Side-chain swaps in a minibinder against a gamma carbonic anhydrase family protein

A helix-borne tyrosine stood out among the leucines and alanines of this site on the target, a gamma carbonic anhydrase family protein from Arthrobacter sp. ISL-30. The starting binder, a helical protein of 67 residues, met that tyrosine with a histidine and a methionine. All structures and binding effects here were computed, not measured.

Target: MSNHSPGPWVAPNATVVGPGSSIWYGAVARADLAPIRVGNGSNIQDNCVLHSDPNFPLTIGNNTTLGHGAICHGSTIGHGVLVGMGAVVLNGSTIGDGSLIAAGTVVLEGTAIPPLSLVAGVPGKVIRSVSDAEAKALLDNARTYTALARRHQINEFAHLERPDSQPVTGSSPYQTSSSE

Starting binder: GLARLRAAAARLLEKYGGSRDPHTRMDVAYLREAYDNNEDPEDMFEFSIIFLASMFGDLETLREALS

This is the structural model for those sequences.
């Protein structure tokens, strides 16, 4: 047979993930329209969807947790953030460091969430601040997931094929395109 | 106040406290320690409930804790 049937199309992926971060079962990072960057020590849990649009790259900081099924789209998510299960963060929004986006919240396009904010609802609204002790608990949670991912790598799933992607630049913070 | 938060915490512990999932067990152990020690309820106990309800997608418990 001189001509092969076309093979499956496999989307290219311009996603960069820093050291200590993990992407869990069924999560999708689709960086076909703009880059996606994930910092250090972050966990992107089961069935999360990471996507971007032209002029709306997705950046996720260090020690940040995305709970199961969270959707982060073309936004800037800071350090030590928790995006709760099933929450949606839309294009052009910014989530300040140490914030908690409660499960099921929808952060609308262009919304600017200050650091240390507890956000809930549809649309997402800041309902109170996050204290320093509370923000430390969010960091501790991310570190727990970093340790757990390491255990999977060395103890139980050492024979599994790894994705053919390697972070090249993932140890630094986001570029500061956000407000200061 | 405290009674409502303790009821929400007890619900989370009952639903998730027997889980065999290592991730769930670690998260629940944090809440159980706070619940059993009767820690200062308003700052960290409430947050622990909100945090866990957000991690587990327990919207009923989350709504109760935020009310």
């Amino acid at each position: 047979m001189s001509n092969h049937s076309p093979g499956p199309w496999v989307a290219p992926n311009a996603t960069v993930v820093g050291p200590g971060s993990s992407i869990w079962y069924g999560a999708v990072a689709r960086a076909d329209l703009a880059p996606i960057r994930v910092g250090n020590g972050s966990n992107i849990q089961d069935n999360c969807v990471l996507h971007s649009d032209p002029n709306f790259p997705l950046t996720i900081g260090n020690n940040t947790t995305l709970g199961h099924g969270a959707i982060c789209h073309g936004s800037t998510i800071g350090h030590g953030v928790l995006v709760g299960m099933g929450a949606v963060v839309l294009n052009g929004s910014t989530i300040g460091d140490g914030s908690l986006i409660a499960a099921g919240t929808v952060v609308l396009e262009g919304t600017a969430i200050p650091p240390l904010s507890l956000v809930a609802g549809v649309p997402g609204k800041v309902i109170r601040s996050v204290s320093d002790a509370e923000a430390k608990a969010l960091l501790d949670n991310a570190r727990t997931y970093t340790a757990l991912a390491r255990r999977h790598q060395i103890n139980e799933f050492a024979h599994l094929e790894r994705p053919d992607s390697q972070p090249v630049t993932g140890s630094s913070p986001y570029q500061t395109s956000s407000s200061e | 106040g405290l009674a409502r938060l303790r009821a929400a915490a007890a619900r989370l512990l009952e639903k998730y406290g027997g889980s065999r999932d290592p991730h769930t067990r670690m998260d629940v152990a944090y809440l159980r320690e706070a619940y059993d020690n009767n820690e200062d309820p308003e700052d960290m106990f409430e947050f622990s409930i909100i945090f866990l309800a957000s991690m587990f997608g327990d919207l009923e418990t989350l709504r109760e804790a935020l009310s």

The first trial put histidine in place of binder Phe51, and the binder was predicted to bind about as before. This third-helix position kept target Leu138 and Asn141 but lost Leu82. Binder Asp27 gained a hydrogen bond to target Asn141, perhaps compensating. The swap was not kept.

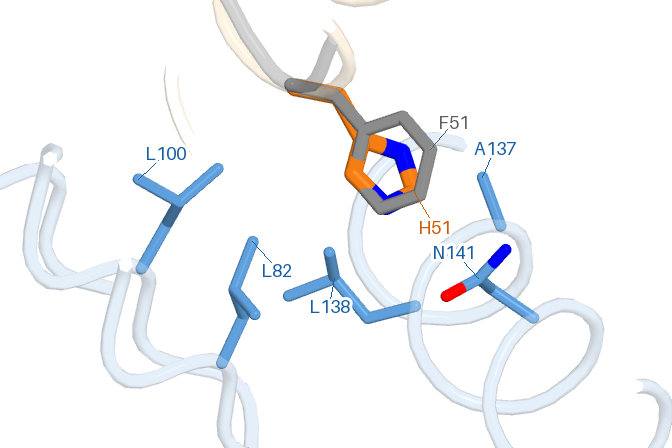
Histidine (orange) in place of binder Phe51 (gray), with target Leu82, Leu138 and Asn141 (blue). Here and below, any dashes link polar atoms that lie close in one sampled model; the text counts only contacts that most of the models share.

Glutamate in place of binder Leu66 yielded a far weaker predicted grip. The leucine, on the fourth helix, had rested against target Ile127, and the variant could not be placed reliably. A charge was probably a poor partner for that greasy side chain.

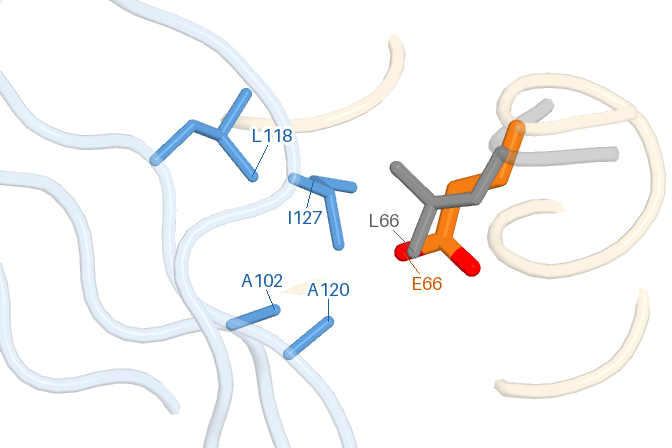
Glutamate in place of binder Leu66, with target Leu118, Ala120 and Ile127.

With asparagine in place of binder Leu62, predicted binding deteriorated. This fourth-helix leucine had covered target Ala102 and Ala103, whose methyl groups offer an amide no hydrogen bonds. That may explain why no dependable binding arrangement emerged.

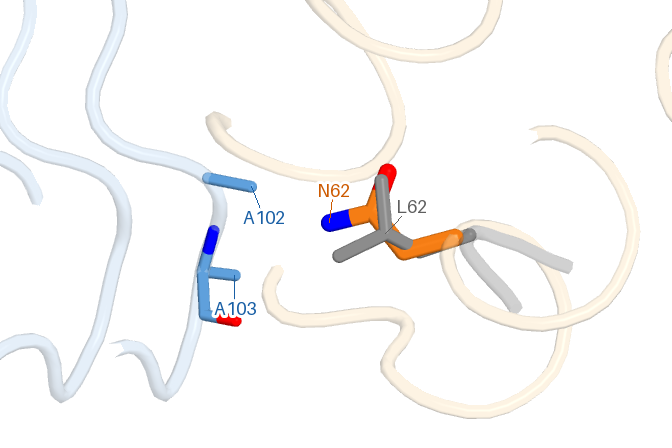
Asparagine in place of binder Leu62, with target Ala102 and Ala103.

Alanine in place of binder Phe51 appeared inconsequential for modelled binding and was not kept. It gave up target Leu138 and Asn141 and only grazed Leu82 and Leu100, while binder Phe47 picked up target Val130. The ring at position 51 was apparently dispensable.

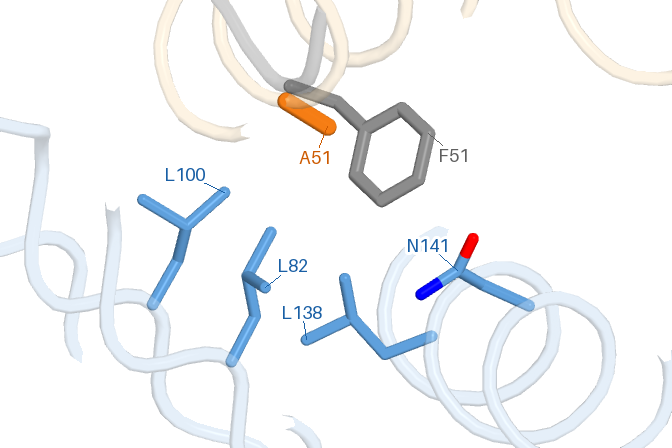
Alanine in place of binder Phe51, with target Leu82, Leu100, Leu138 and Asn141.

Once valine stood in place of binder Phe47, the binder was predicted to bind far more loosely. This third-helix ring had lain against target Leu100, Glu134 and Leu138, and without it the complex was uncertain. Valine was likely too short to bridge those residues.

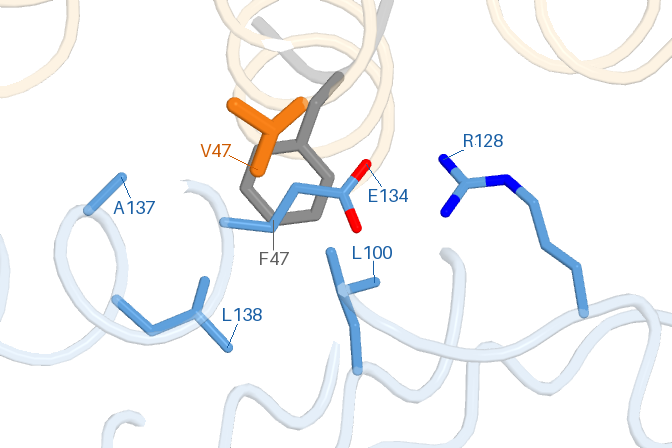
Valine in place of binder Phe47, with target Leu100, Glu134 and Leu138.

Glutamate in place of binder Met44 yielded about the same computed grip and was left behind. The third-helix methionine had touched target Ala133 and Glu134, whereas glutamate made no lasting contact, suggesting those contacts contributed little.

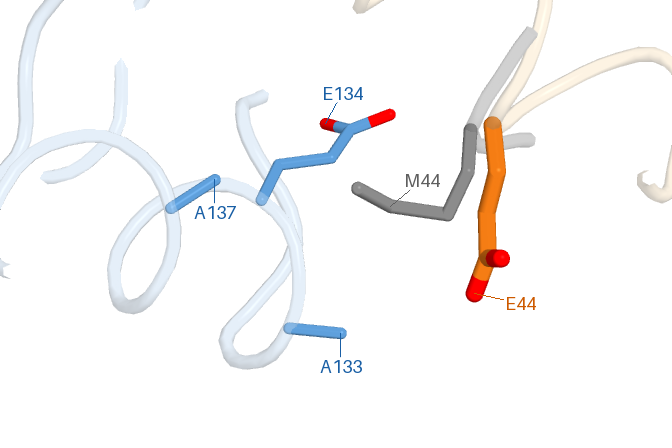
Glutamate in place of binder Met44, with target Ala133 and Glu134.

The takeaway for arginine in place of binder Leu52 was that predicted binding improved. The third-helix leucine had made no consistent contact, but the longer, polar arginine hydrogen-bonded to target Asn141, a plausible source of the gain. Binder His23 also gained target Gln45 and His68, and binder Met26 reached target Tyr145. This became the working design.

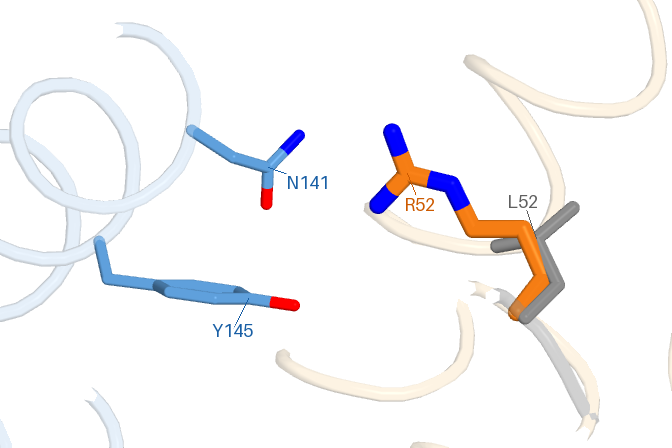
Arginine in place of binder Leu52, with target Asn141 and Tyr145.

Tyrosine in place of binder Asp21 appeared severely detrimental to modelled binding. In the working design this loop aspartate hydrogen-bonded to target His68. Tyrosine found no stable partner, and binder His23 lost target Trp24 and Gln45, so the small acid may have helped position its neighbour.

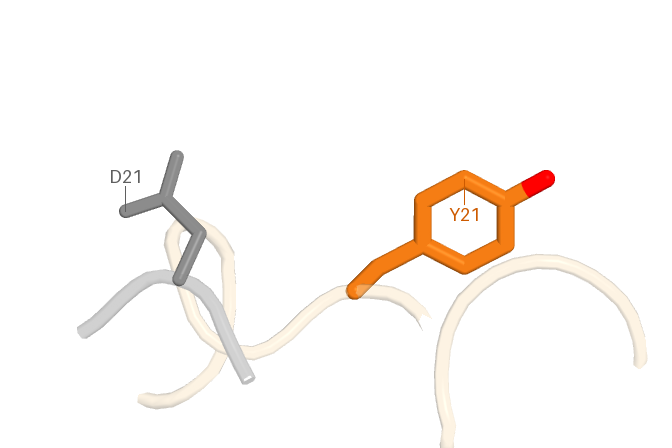
Tyrosine in place of binder Asp21, with the old binder laid onto the new pose.

With histidine in place of binder Phe47, the binder was expected to bind far more loosely. No trustworthy pose replaced the old fit against target Leu100, Glu134 and Leu138. A smaller, more polar ring evidently made a poor substitute between the leucines.

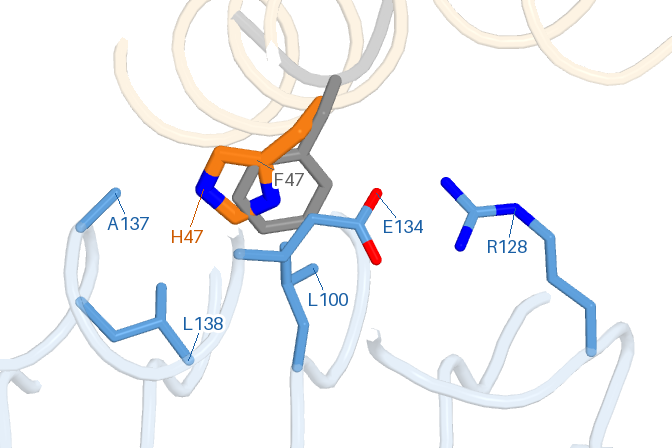
Histidine in place of binder Phe47, with target Leu100, Glu134 and Leu138.

A trial combining leucine in place of binder Pro22, tryptophan in place of Phe47 and phenylalanine in place of Met55 yielded a much weaker predicted grip. The second-helix proline had touched target Leu148 and His152, Phe47 had filled its leucine patch, and the third-helix methionine had met target Thr65, Leu82 and Tyr145. The larger replacements may have crowded the interface, but no reliable pose emerged and no single swap could be blamed.

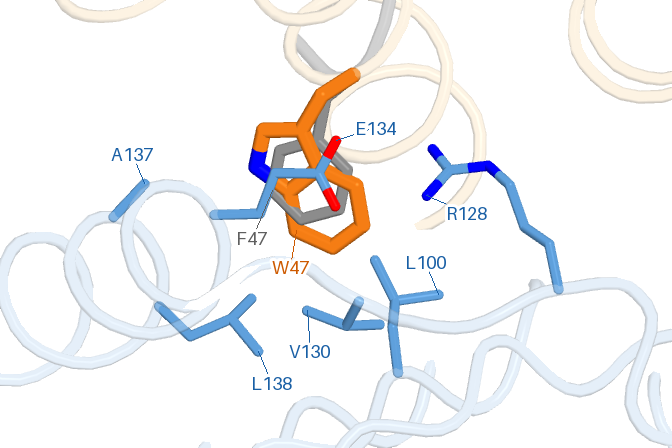
Tryptophan in place of binder Phe47, with target Leu100, Glu134 and Leu138.

For proline in place of binder Leu59, computed binding deteriorated. The position lost target Ala103, and proline may have distorted the fourth helix. Although binder Leu66 gained target Ala120, binder His23 lost target Gln45 and His68, and binder Asp27 lost its hydrogen bond to target Tyr145.

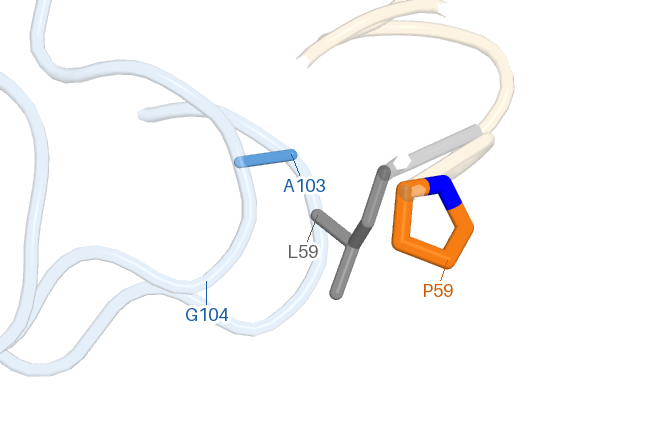
Proline in place of binder Leu59, with target Ala103 and Gly104.

Isoleucine in place of binder Phe51 appeared beneficial to predicted binding. It kept target Leu138 while releasing Leu82 and Asn141. Binder Phe47 gained target Ala137, and binder Ser54 lost a hydrogen bond to the backbone of target Ala103. These contacts did not clearly explain why isoleucine helped where histidine and alanine had not. It joined Arg52 in the working design.

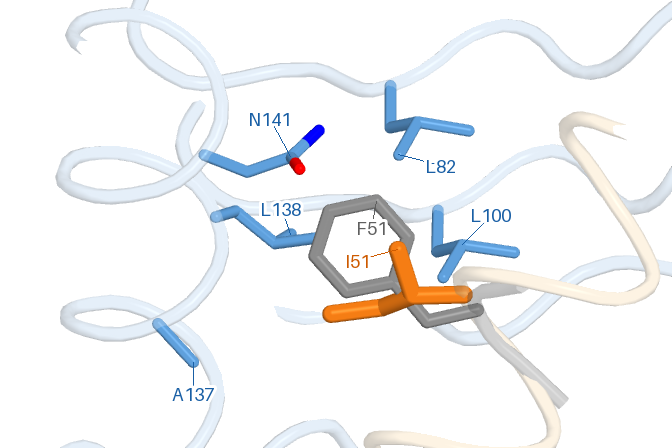
Isoleucine in place of binder Phe51, with target Leu82, Ala137, Leu138 and Asn141.

Once glutamine stood in place of binder Asp27, modelled binding stayed about as before. This second-helix position kept its hydrogen bond to target Tyr145 and added one to Asn141, and binder Ile51 gained target Ala137. In an apparent trade, binder Arg52 and Asp21 lost their respective bonds to target Asn141 and His68, and binder Pro22 left target His152. The aspartate stayed.

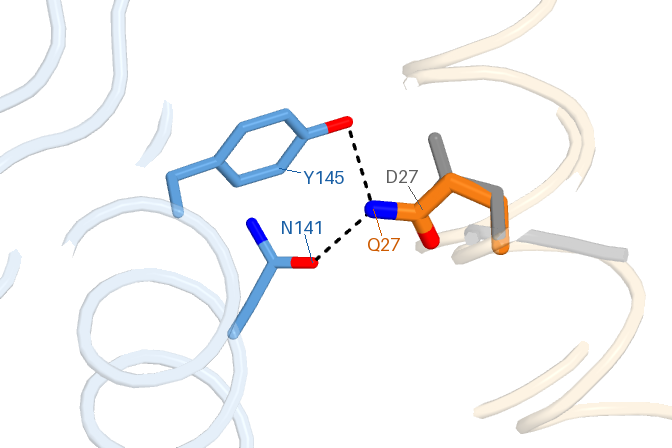
Glutamine in place of binder Asp27, with target Asn141 and Tyr145.

Phenylalanine in place of binder Leu59 yielded a less firm predicted grip. The ring kept target Ala103 and added Gly104, and binder Ile51 gained target Ala137. However, binder Asp21 lost its bond to target His68, and binder Met55 left target Tyr145. Extra bulk against this target loop may have shifted the binder.

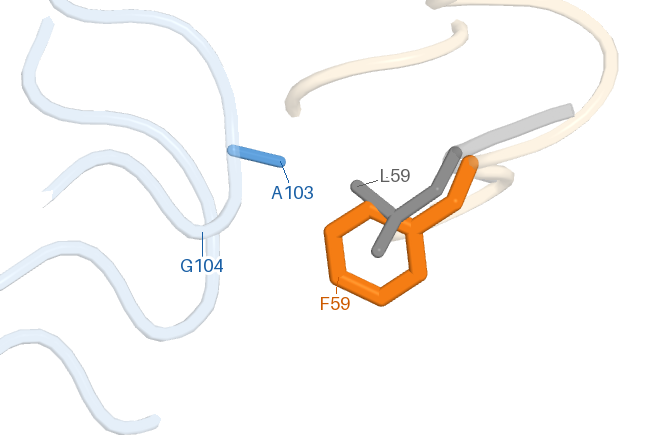
Phenylalanine in place of binder Leu59, with target Ala103 and Gly104.

With lysine in place of binder Tyr30, computed binding improved. Both side chains lay against target Thr144 from the second helix, and binder Pro22 lost target His152, so the contacts left the gain unexplained. Lys30 entered the working design.

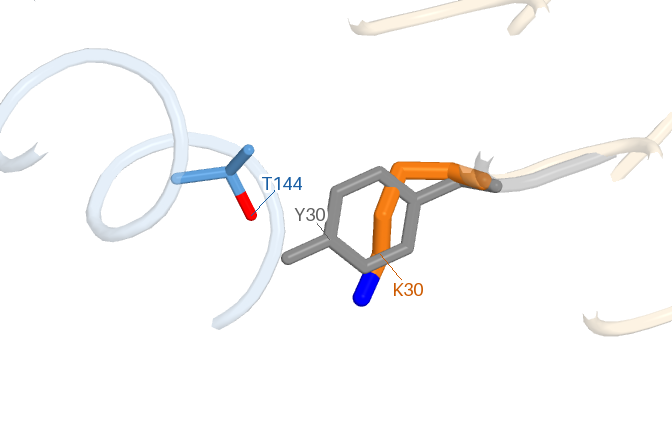
Lysine in place of binder Tyr30, with target Thr144.

Tryptophan in place of binder Leu62 appeared detrimental to predicted binding. It kept target Ala102, lost Ala103 and reached the strand residues Leu118, Ala120 and Ile127, while binder Pro22 regained target His152. Despite that wider reach, the indole may have been too bulky to sit comfortably.

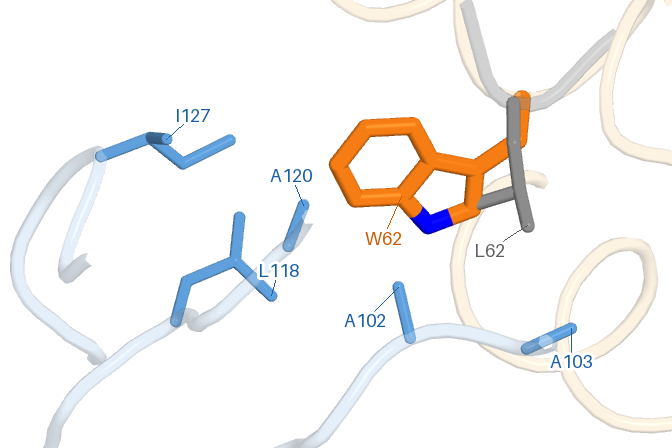
Tryptophan in place of binder Leu62, with target Ala102, Leu118, Ala120 and Ile127.

Once the binder carried glutamate in place of Ala3, alanine in place of Met26 and phenylalanine in place of Leu62, it was predicted to bind more tightly. Position 3, on the first helix, had no regular target partner before or after. On the second helix, Met26 had met target Thr144 and Leu148, whereas alanine only brushed Thr144. Phe62 reached the same target residues as tryptophan had, and binder Pro22 again recovered target His152. The smaller ring may have suited that hydrophobic patch better, but no swap was tested alone. All three were carried forward.

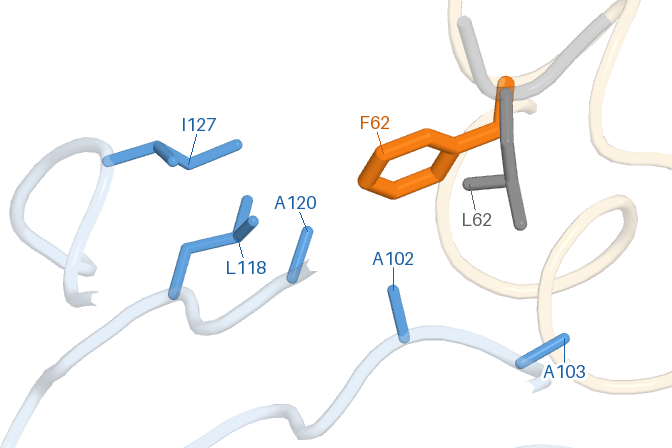
Phenylalanine in place of binder Leu62, with target Ala102, Leu118, Ala120 and Ile127.

Isoleucine in place of binder Asp27, arginine in place of Lys30 and glutamine in place of Glu46 together yielded a far weaker computed grip. Isoleucine still touched target Tyr145 but could not hydrogen-bond to it, and arginine lost a faint contact with target Thr144. On the third helix, glutamine turned a light touch on target Arg128 into a hydrogen bond. Binder Pro22 lost target Leu148, and binder Asp21 lost its bond to target His68, though it also escaped the like charge of target Asp46. The missing hydrogen bonds may have outweighed the gains, but the swaps' effects could not be separated.

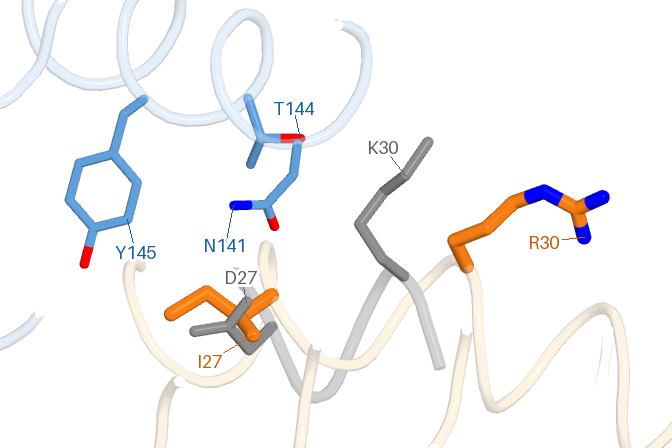
Isoleucine in place of binder Asp27 and arginine in place of Lys30, with target Asn141, Thr144 and Tyr145.

The best design overall therefore carried Glu3, Ala26, Lys30, Ile51, Arg52 and Phe62. It was predicted to bind far better than the start, with a confidently modelled interface.

Final binder: GLERLRAAAARLLEKYGGSRDPHTRADVAKLREAYDNNEDPEDMFEFSIIIRASMFGDLETFREALS

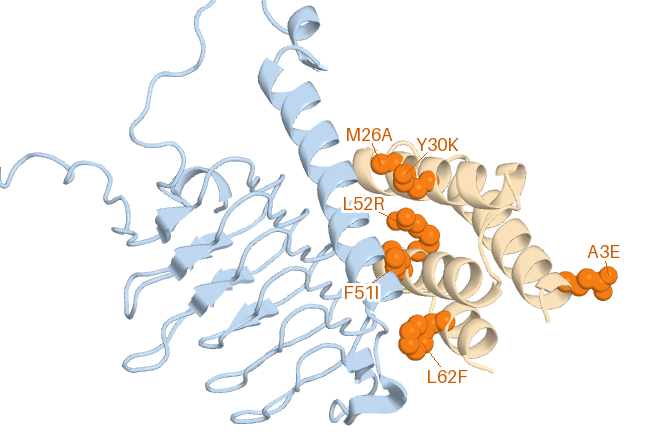
The final complex, with the target pale blue, the binder pale orange and side chains that differ from the start as orange spheres.

The predictions favored a hydrophobic binder face with closely matched side-chain sizes. That meant phenylalanine at 47 against target Leu100 and Leu138, isoleucine at 51 beside target Leu138, and leucines at 59 and 66. Phenylalanine at 62 covered target Leu118, Ala120 and Ile127, though its support came only from a combined trial. Binder Ile50 and Met55 added packing, and binder Ser54 made a backbone hydrogen bond with target Met85, but none was tested alone.

Around that face, the predictions favored polar binder residues: aspartate at 21 for target His68, arginine at 52 for target Asn141, a hydrogen-bonding side chain at 27 for target Tyr145, and lysine at 30. Binder His23, never swapped, sat among target Trp24, His68 and Tyr145. The predictions argued against a smaller or more polar residue at binder position 47, asparagine or tryptophan at 62, glutamate at 66, proline or phenylalanine at 59, and tyrosine at 21.